The target is an anti-sigma factor antagonist from Planctomycetota.

Target sequence: MTTQPRRRRLELEDVGEVTVVNFVDKKILDEQNIQIIGEQLFDLVDNQGKKKILLNFGNVEFLSSAALGKLITMNKKVQQAGGKLVMCNIAREILEVFEITKLDKLFKIFKDEQTALQAF

Starting binder sequence: SENKEELYKKLIKIIEKLVKKFEEASIEDLVFFYDLLFTVIYNKDDFDELEEILNKKIKEYKEINPELAEEIEEVVKEIIKIMKKYYSQ

Predicted structure:
């Protein structure tokens, strides 16, 4: 299963040169799904050559530490490829935890998609 | 309801103190603090289940950062003690 495309867990839209990534899952908790999500995210950079990536968390209600680990890896991959990764629409409850733990400092986070798109 | 929200706020403050104590925390340490905080925030109403989950996470983290795990273990014991106090009411 890890070597085959799984059901798409990301919905992609192009806005100019920016790839907007929308998450299908409301709860990003299950380790198997998180692995699939990570693989689909990394594929955008590793195999599709995307360099301007906006992660839209508008549908996401829960984000586990394992999912956060994938986002940290994704951020590093985009940076190493000379690209830019930003995030938007992170639920207030999740964002508060990011701020308490200082993990908000690792990412470029914007309130909404419009503001985030202006950062490219 | 009200007891649960008061417990939650107290547990969040304990973890916040832990984070402030570690001026040179690595990214992996910060991710673990995130994991602890989310475990407390989004866990079920079963406090015995929460205690088991927290103890398991500490055991796993000892493989990553043994020195920090010892300090976190003290914080987790405090969290569990507070939870049991509210649970027994």

All structures and binding outcomes here were computed, and none has experimental backing.

The first trial, I27K/F33G, gave a predicted interface far worse than that of the starting design, which remained the baseline. On the binder's second helix, I27 had rested against target I72 and L106, while F33 grazed target T101. The variant could not be placed reliably. A charge beside hydrophobic residues and a flexible glycine within a helix were both plausible causes.

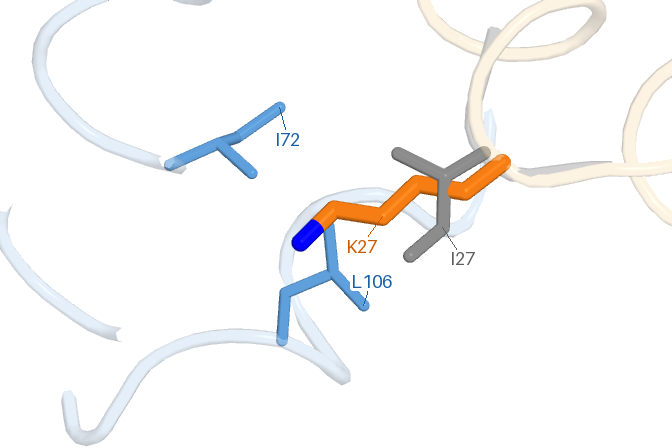
I27K laid onto the earlier pose near target I72 and L106, with the old side chain gray, the new one orange and target residues blue. Here and below, any dashes link polar atoms that lie close in one sampled model; the text follows the consensus of the predictions, so the two can differ.

For V31F/Y42Q, the predicted call was reduced binding. Binder V31 had only brushed target S65, L68, I72 and L103, whereas phenylalanine packed against them and reached G69. Binder Q42 still lay on target F62, but binder I27 lost target L106. The fuller packing at 31 may have displaced this neighbour, or glutamine may have been a poorer partner for F62 than an aromatic ring.

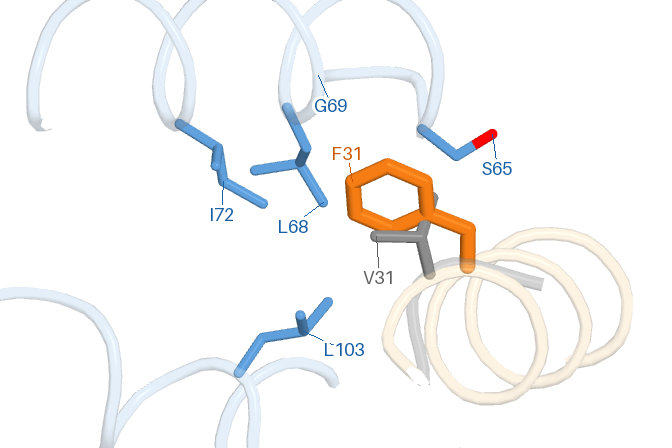
V31F with target S65, L68, G69, I72 and L103.

My read on V31E/D35E was a probable large loss in affinity. Binder D35 had hydrogen-bonded to target S65, and the variant had no dependable pose. Glutamate at 31 would put a charge beside target L68, I72 and L103, a likely penalty, though lengthening the acid at 35 could also have hurt.

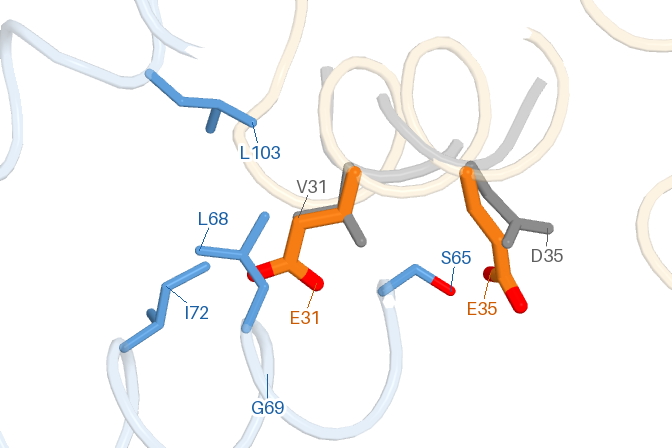
V31E/D35E laid onto the earlier pose near target S65, L68 and I72.

L37G/I41L far outperformed the baseline in the predictions and replaced it. Binder L37 had packed against target V97 and I100, while glycine only skimmed V97. One turn along the helix, I41 had hardly reached target V97, and leucine settled against target E93. Binder K44 gained a salt bridge to E93 and binder V19 met target T101, although binder E5 came near the like-charged E93. Removing bulk at 37 may have let the helices seat better, but neither substitution was tested alone.

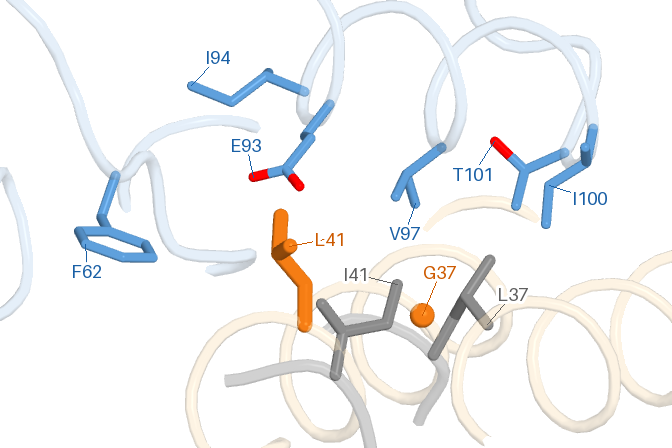
L37G/I41L with target E93, I94, V97 and I100.

With L41V/Y42I, the binder was predicted to bind far worse. The shorter V41 touched target V97 instead of E93. Binder Y42 had covered target loop residues L29 and F62, whereas isoleucine made no lasting contact. Both new side chains branch close to the backbone and probably lacked the reach this end of the interface needed.

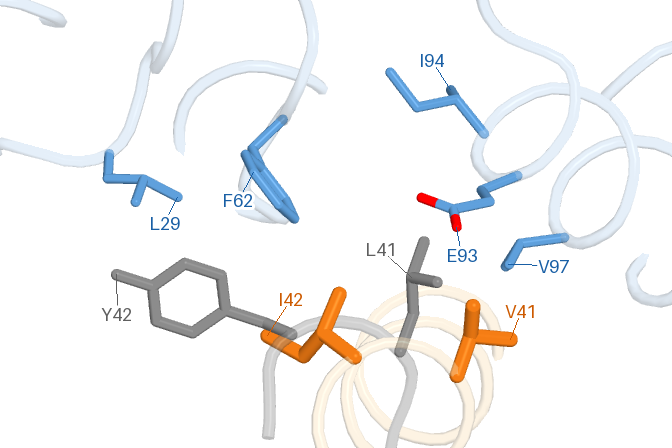
L41V/Y42I with target L29, F62, E93 and V97.

Once V31L/K44Y was made, binding was expected to increase, and this became the baseline. Leucine turned the glancing contacts of binder V31 into packing against target L68 and I72. In the binder's loop, Y44 gave up the salt bridge to target E93 and found no stable partner, while binder E5 no longer sat near that acid. Better hydrophobic filling at 31 seemed the likeliest explanation, and the salt bridge appeared dispensable.

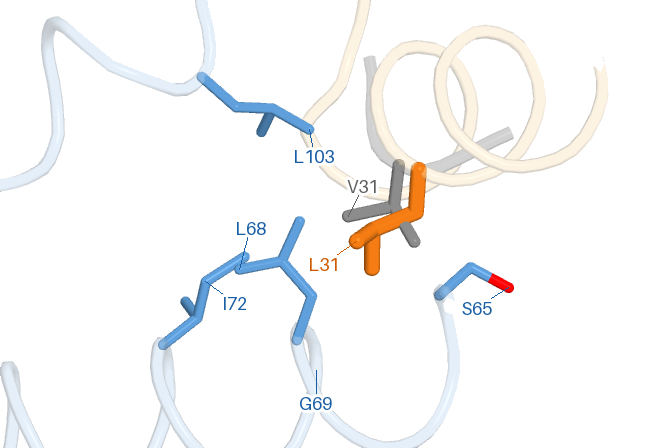
V31L with target S65, L68, G69, I72 and L103.

Y8M/Y34F gave a modelled interface far worse than the baseline's. On the binder's first helix, Y8 had hydrogen-bonded to target E96, whereas methionine merely grazed target E93. Binder F34 stayed against target S65, L68, V97, F98 and L103 but, lacking the hydroxyl, lost the hydrogen bond to the target L63 backbone. Binder Y42 bonded to that backbone instead, and binder F38 moved from target L29 and F62 to I94 and V97. Either the lost bonds or this rearrangement could have been costly.

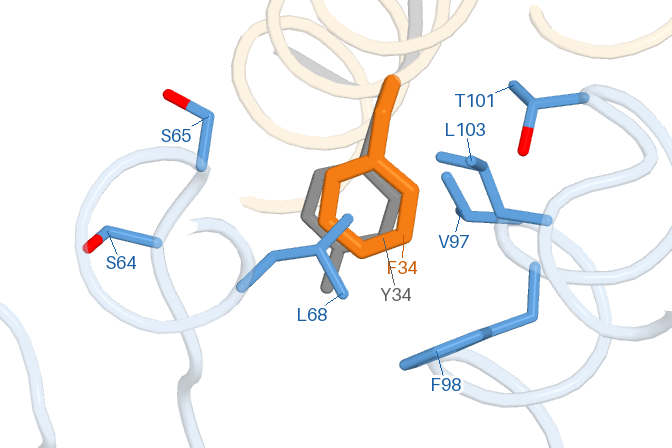
Y34F with target S65, L68, V97, F98 and L103.

The prediction for I27M/Y34F was weaker binding. Binder I27 had packed against target I72, which the more flexible methionine touched only lightly, and binder L31 lost I72 too. The changes around binder F34, F38 and Y42 recurred. The milder decline suggested that Y8M had added to the previous loss, but the cost of Y34F itself remained unknown.

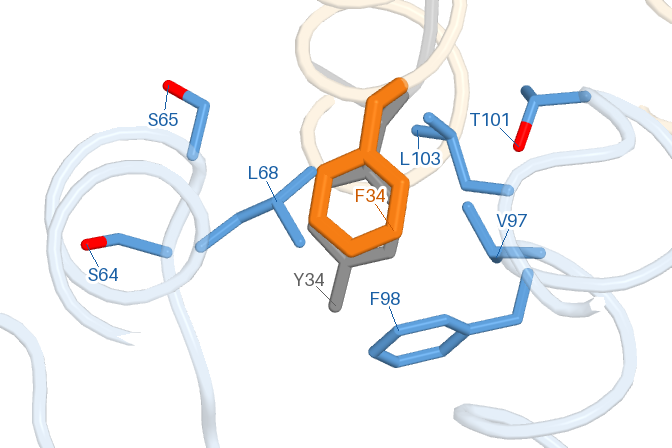
Y34F with target S64, S65, L68, V97 and F98.

I read Y34F/F38S as a probable gain in affinity, and it was carried forward as the baseline. Binder F34 kept all the tyrosine's packing, this time including target S64, and binder Y42 again took over the bond to the target L63 backbone. Binder F38 had lain across target L29, F62, L63 and S64, whereas serine just brushed L63 and V97. Binder I27 traded target I72 for L106. Since both earlier Y34F variants had kept and displaced F38, a small residue at 38 may have relieved crowding in this arrangement.

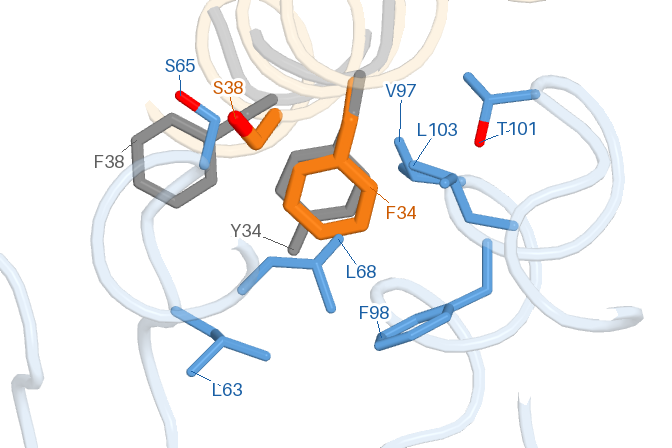
Y34F/F38S with target L63, S65, L68, V97 and F98.

I12L/E74K roughly matched the baseline in predicted binding and was not kept. Leucine at binder position 12 packed against target I100 as isoleucine had, while position 74, on the fourth helix, made no consistent target contact with either charge. Binder I27 lost target L106 at no evident cost.

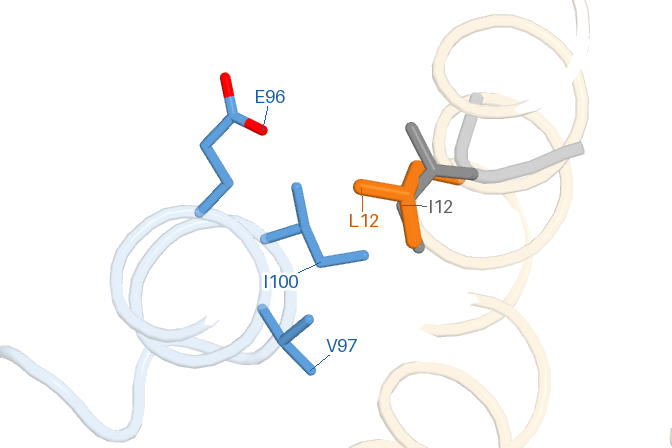
I12L with target E96, V97 and I100.

With I12M/L31F in place, the binder was expected to bind worse. Binder M12 retained target I100. Binder F31 added target S65 to the leucine's contacts with L68, G69 and I72, while binder F34 lost target S64. Phenylalanine at 31 had again broadened contact in a weaker variant, suggesting excess bulk, though it had a companion substitution both times.

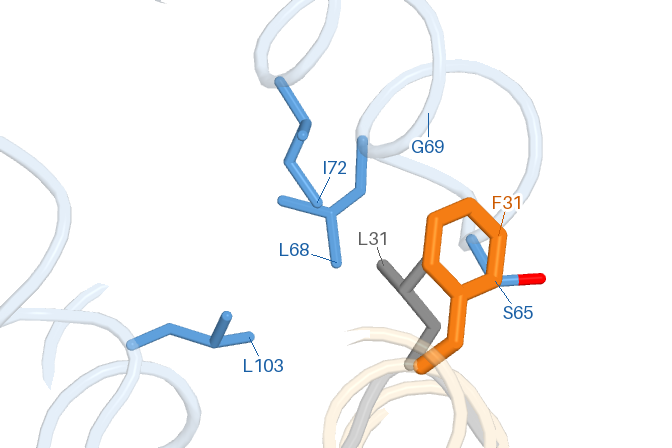
L31F with target S65, L68, G69, I72 and L103.

After E16K/L30R, binding was expected to stay about level, so the baseline stood. Binder position 16 touched target I100 with either charge. Binder R30 kept the leucine's contact with target L103, added K102 and hydrogen-bonded to the target T101 backbone. Its long aliphatic stem probably stood in for leucine, but the extra contacts brought no net predicted benefit.

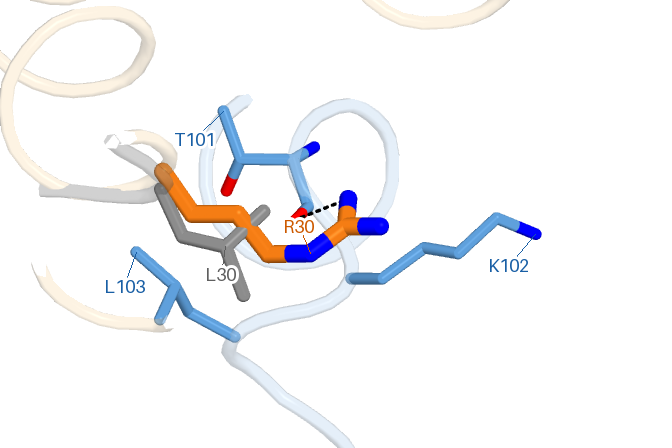
L30R with target T101, K102 and L103.

For I15K/Y42F, the computed interface was far worse than the baseline's. Binder I15 had packed against target I100, and binder Y42 had both covered target F62 and bonded to the L63 backbone. No trustworthy pose emerged. Charging a hydrophobic contact and deleting the tyrosine hydroxyl could each have been responsible.

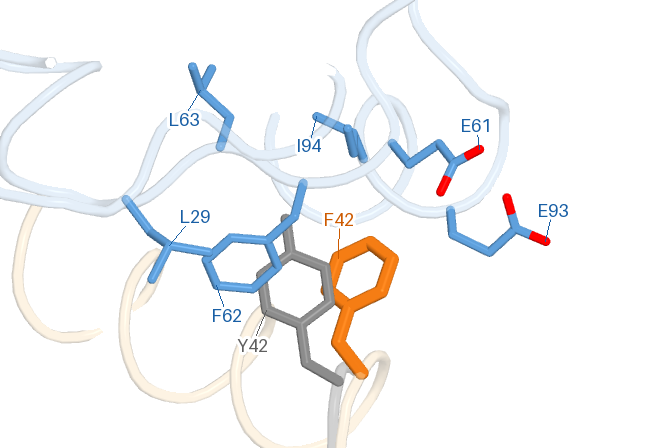
Y42F near target L29, F62, L63 and I94.

The predicted call on I27F/D35Y was sharply reduced binding. Binder I27 had rested on target L106 and binder D35 on target S65. This variant also lacked a reliable placement, so I could only infer that one or both aromatic rings were too large for these sites.

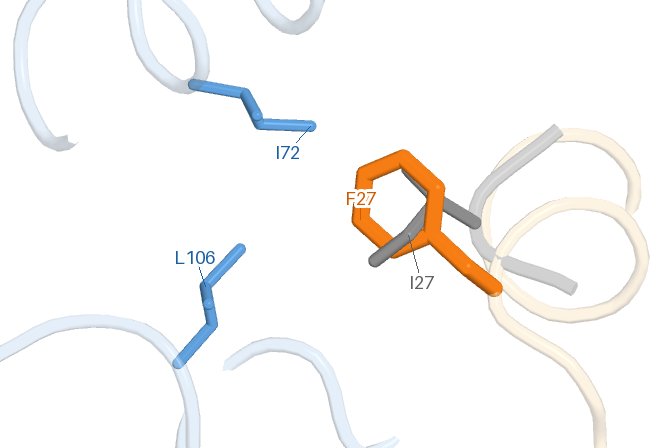
I27F near target I72 and L106.

L31V/F34V read as a probable steep loss in affinity. Binder V31 kept target L68 and met S65 but lost G69 and I72. Binder V34 kept target L68, V97 and F98 and met T101, but gave up S64, S65 and L103. Shrinking both side chains probably left the hydrophobic centre underfilled, and binder I12, I27 and L41 lost contacts as well.

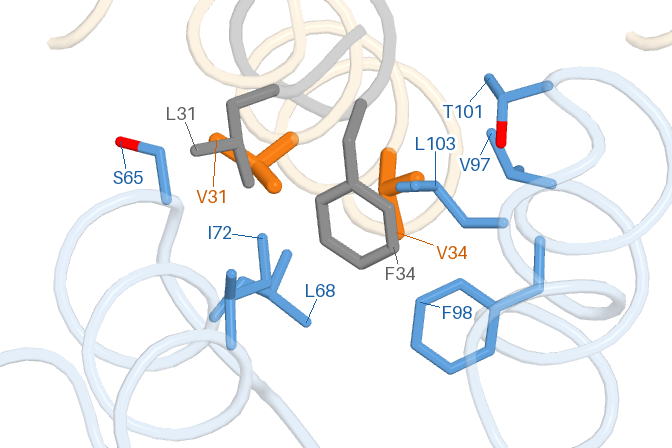
L31V/F34V with target S65, L68, I72, V97, F98 and L103.

F34W/Y42M fell far short of the baseline in the predictions. Binder W34 kept most of the phenylalanine's packing, reached target I94 and hydrogen-bonded to the target L63 backbone. Binder M42 stayed on target F62 but lost its own bond to L63. Meanwhile binder L31, D35 and L41 lost target I72, S65 and I94, respectively. The larger ring may have pushed the helix out of position, although losing Y42 could also explain the result.

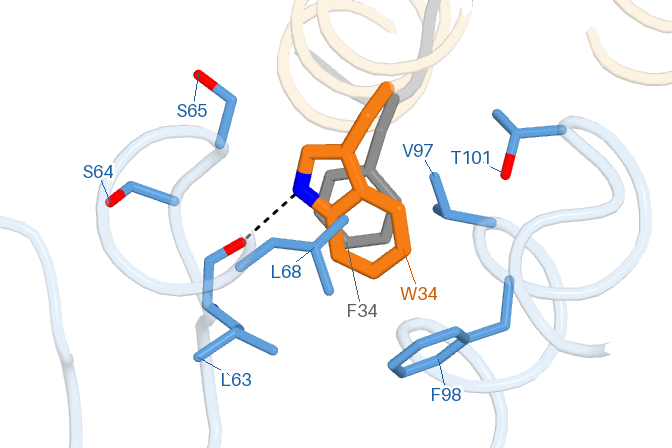
F34W with target L63, S65, L68, V97 and F98.

The best design overall came from the Y34F/F38S trial and carried V31L/Y34F/L37G/F38S/I41L/K44Y. It had a confidently modelled interface and was predicted to bind far better than the start.

Final binder sequence: SENKEELYKKLIKIIEKLVKKFEEASIEDLLFFFDLGSTVLYNYDDFDELEEILNKKIKEYKEINPELAEEIEEVVKEIIKIMKKYYSQ

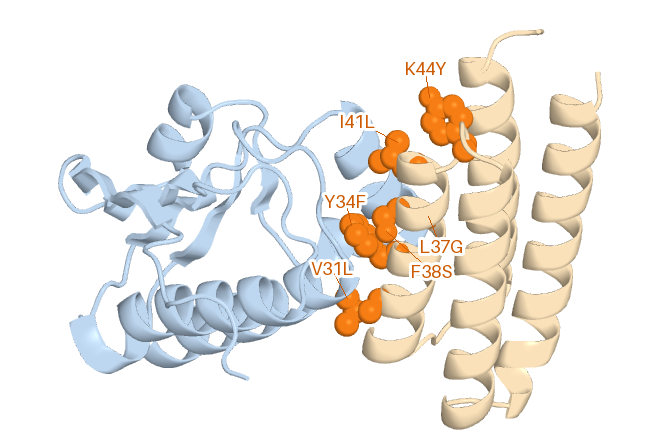
The final complex, with the target pale blue, the binder pale orange and side chains that differ from the start as orange spheres.

The predictions favored a binder that fitted its second helix closely to the target's hydrophobic surface, though paired substitutions left each position's share uncertain. They favored phenylalanine at binder position 34 against target L68, V97, F98 and L103, together with small residues at 37 and 38. Leucine suited binder position 31 against target L68, G69 and I72, and position 41 against target E93 and I94. Binder Y42 supplied a ring for target F62 and a hydroxyl for the L63 backbone, and every variant that replaced it fared worse.

Around this centre, the favored design kept binder I27 on target L106 and binder D35 on target S65. Its first helix covered target I100 with I12 and I15, met target T101 and K102 with V19, and paired K9 with target E96. Leucine at binder position 12, lysine at 16 or 74 and arginine at 30 appeared tolerated. The predictions argued against charges at binder positions 15, 27 and 31, aromatic rings at 27, 31 and 35, valine at 34 or 41, tryptophan at 34 and methionine at 8 or 27. Additional contacts alone were a poor guide, and modelled binding often fell when a larger side chain's neighbours lost theirs.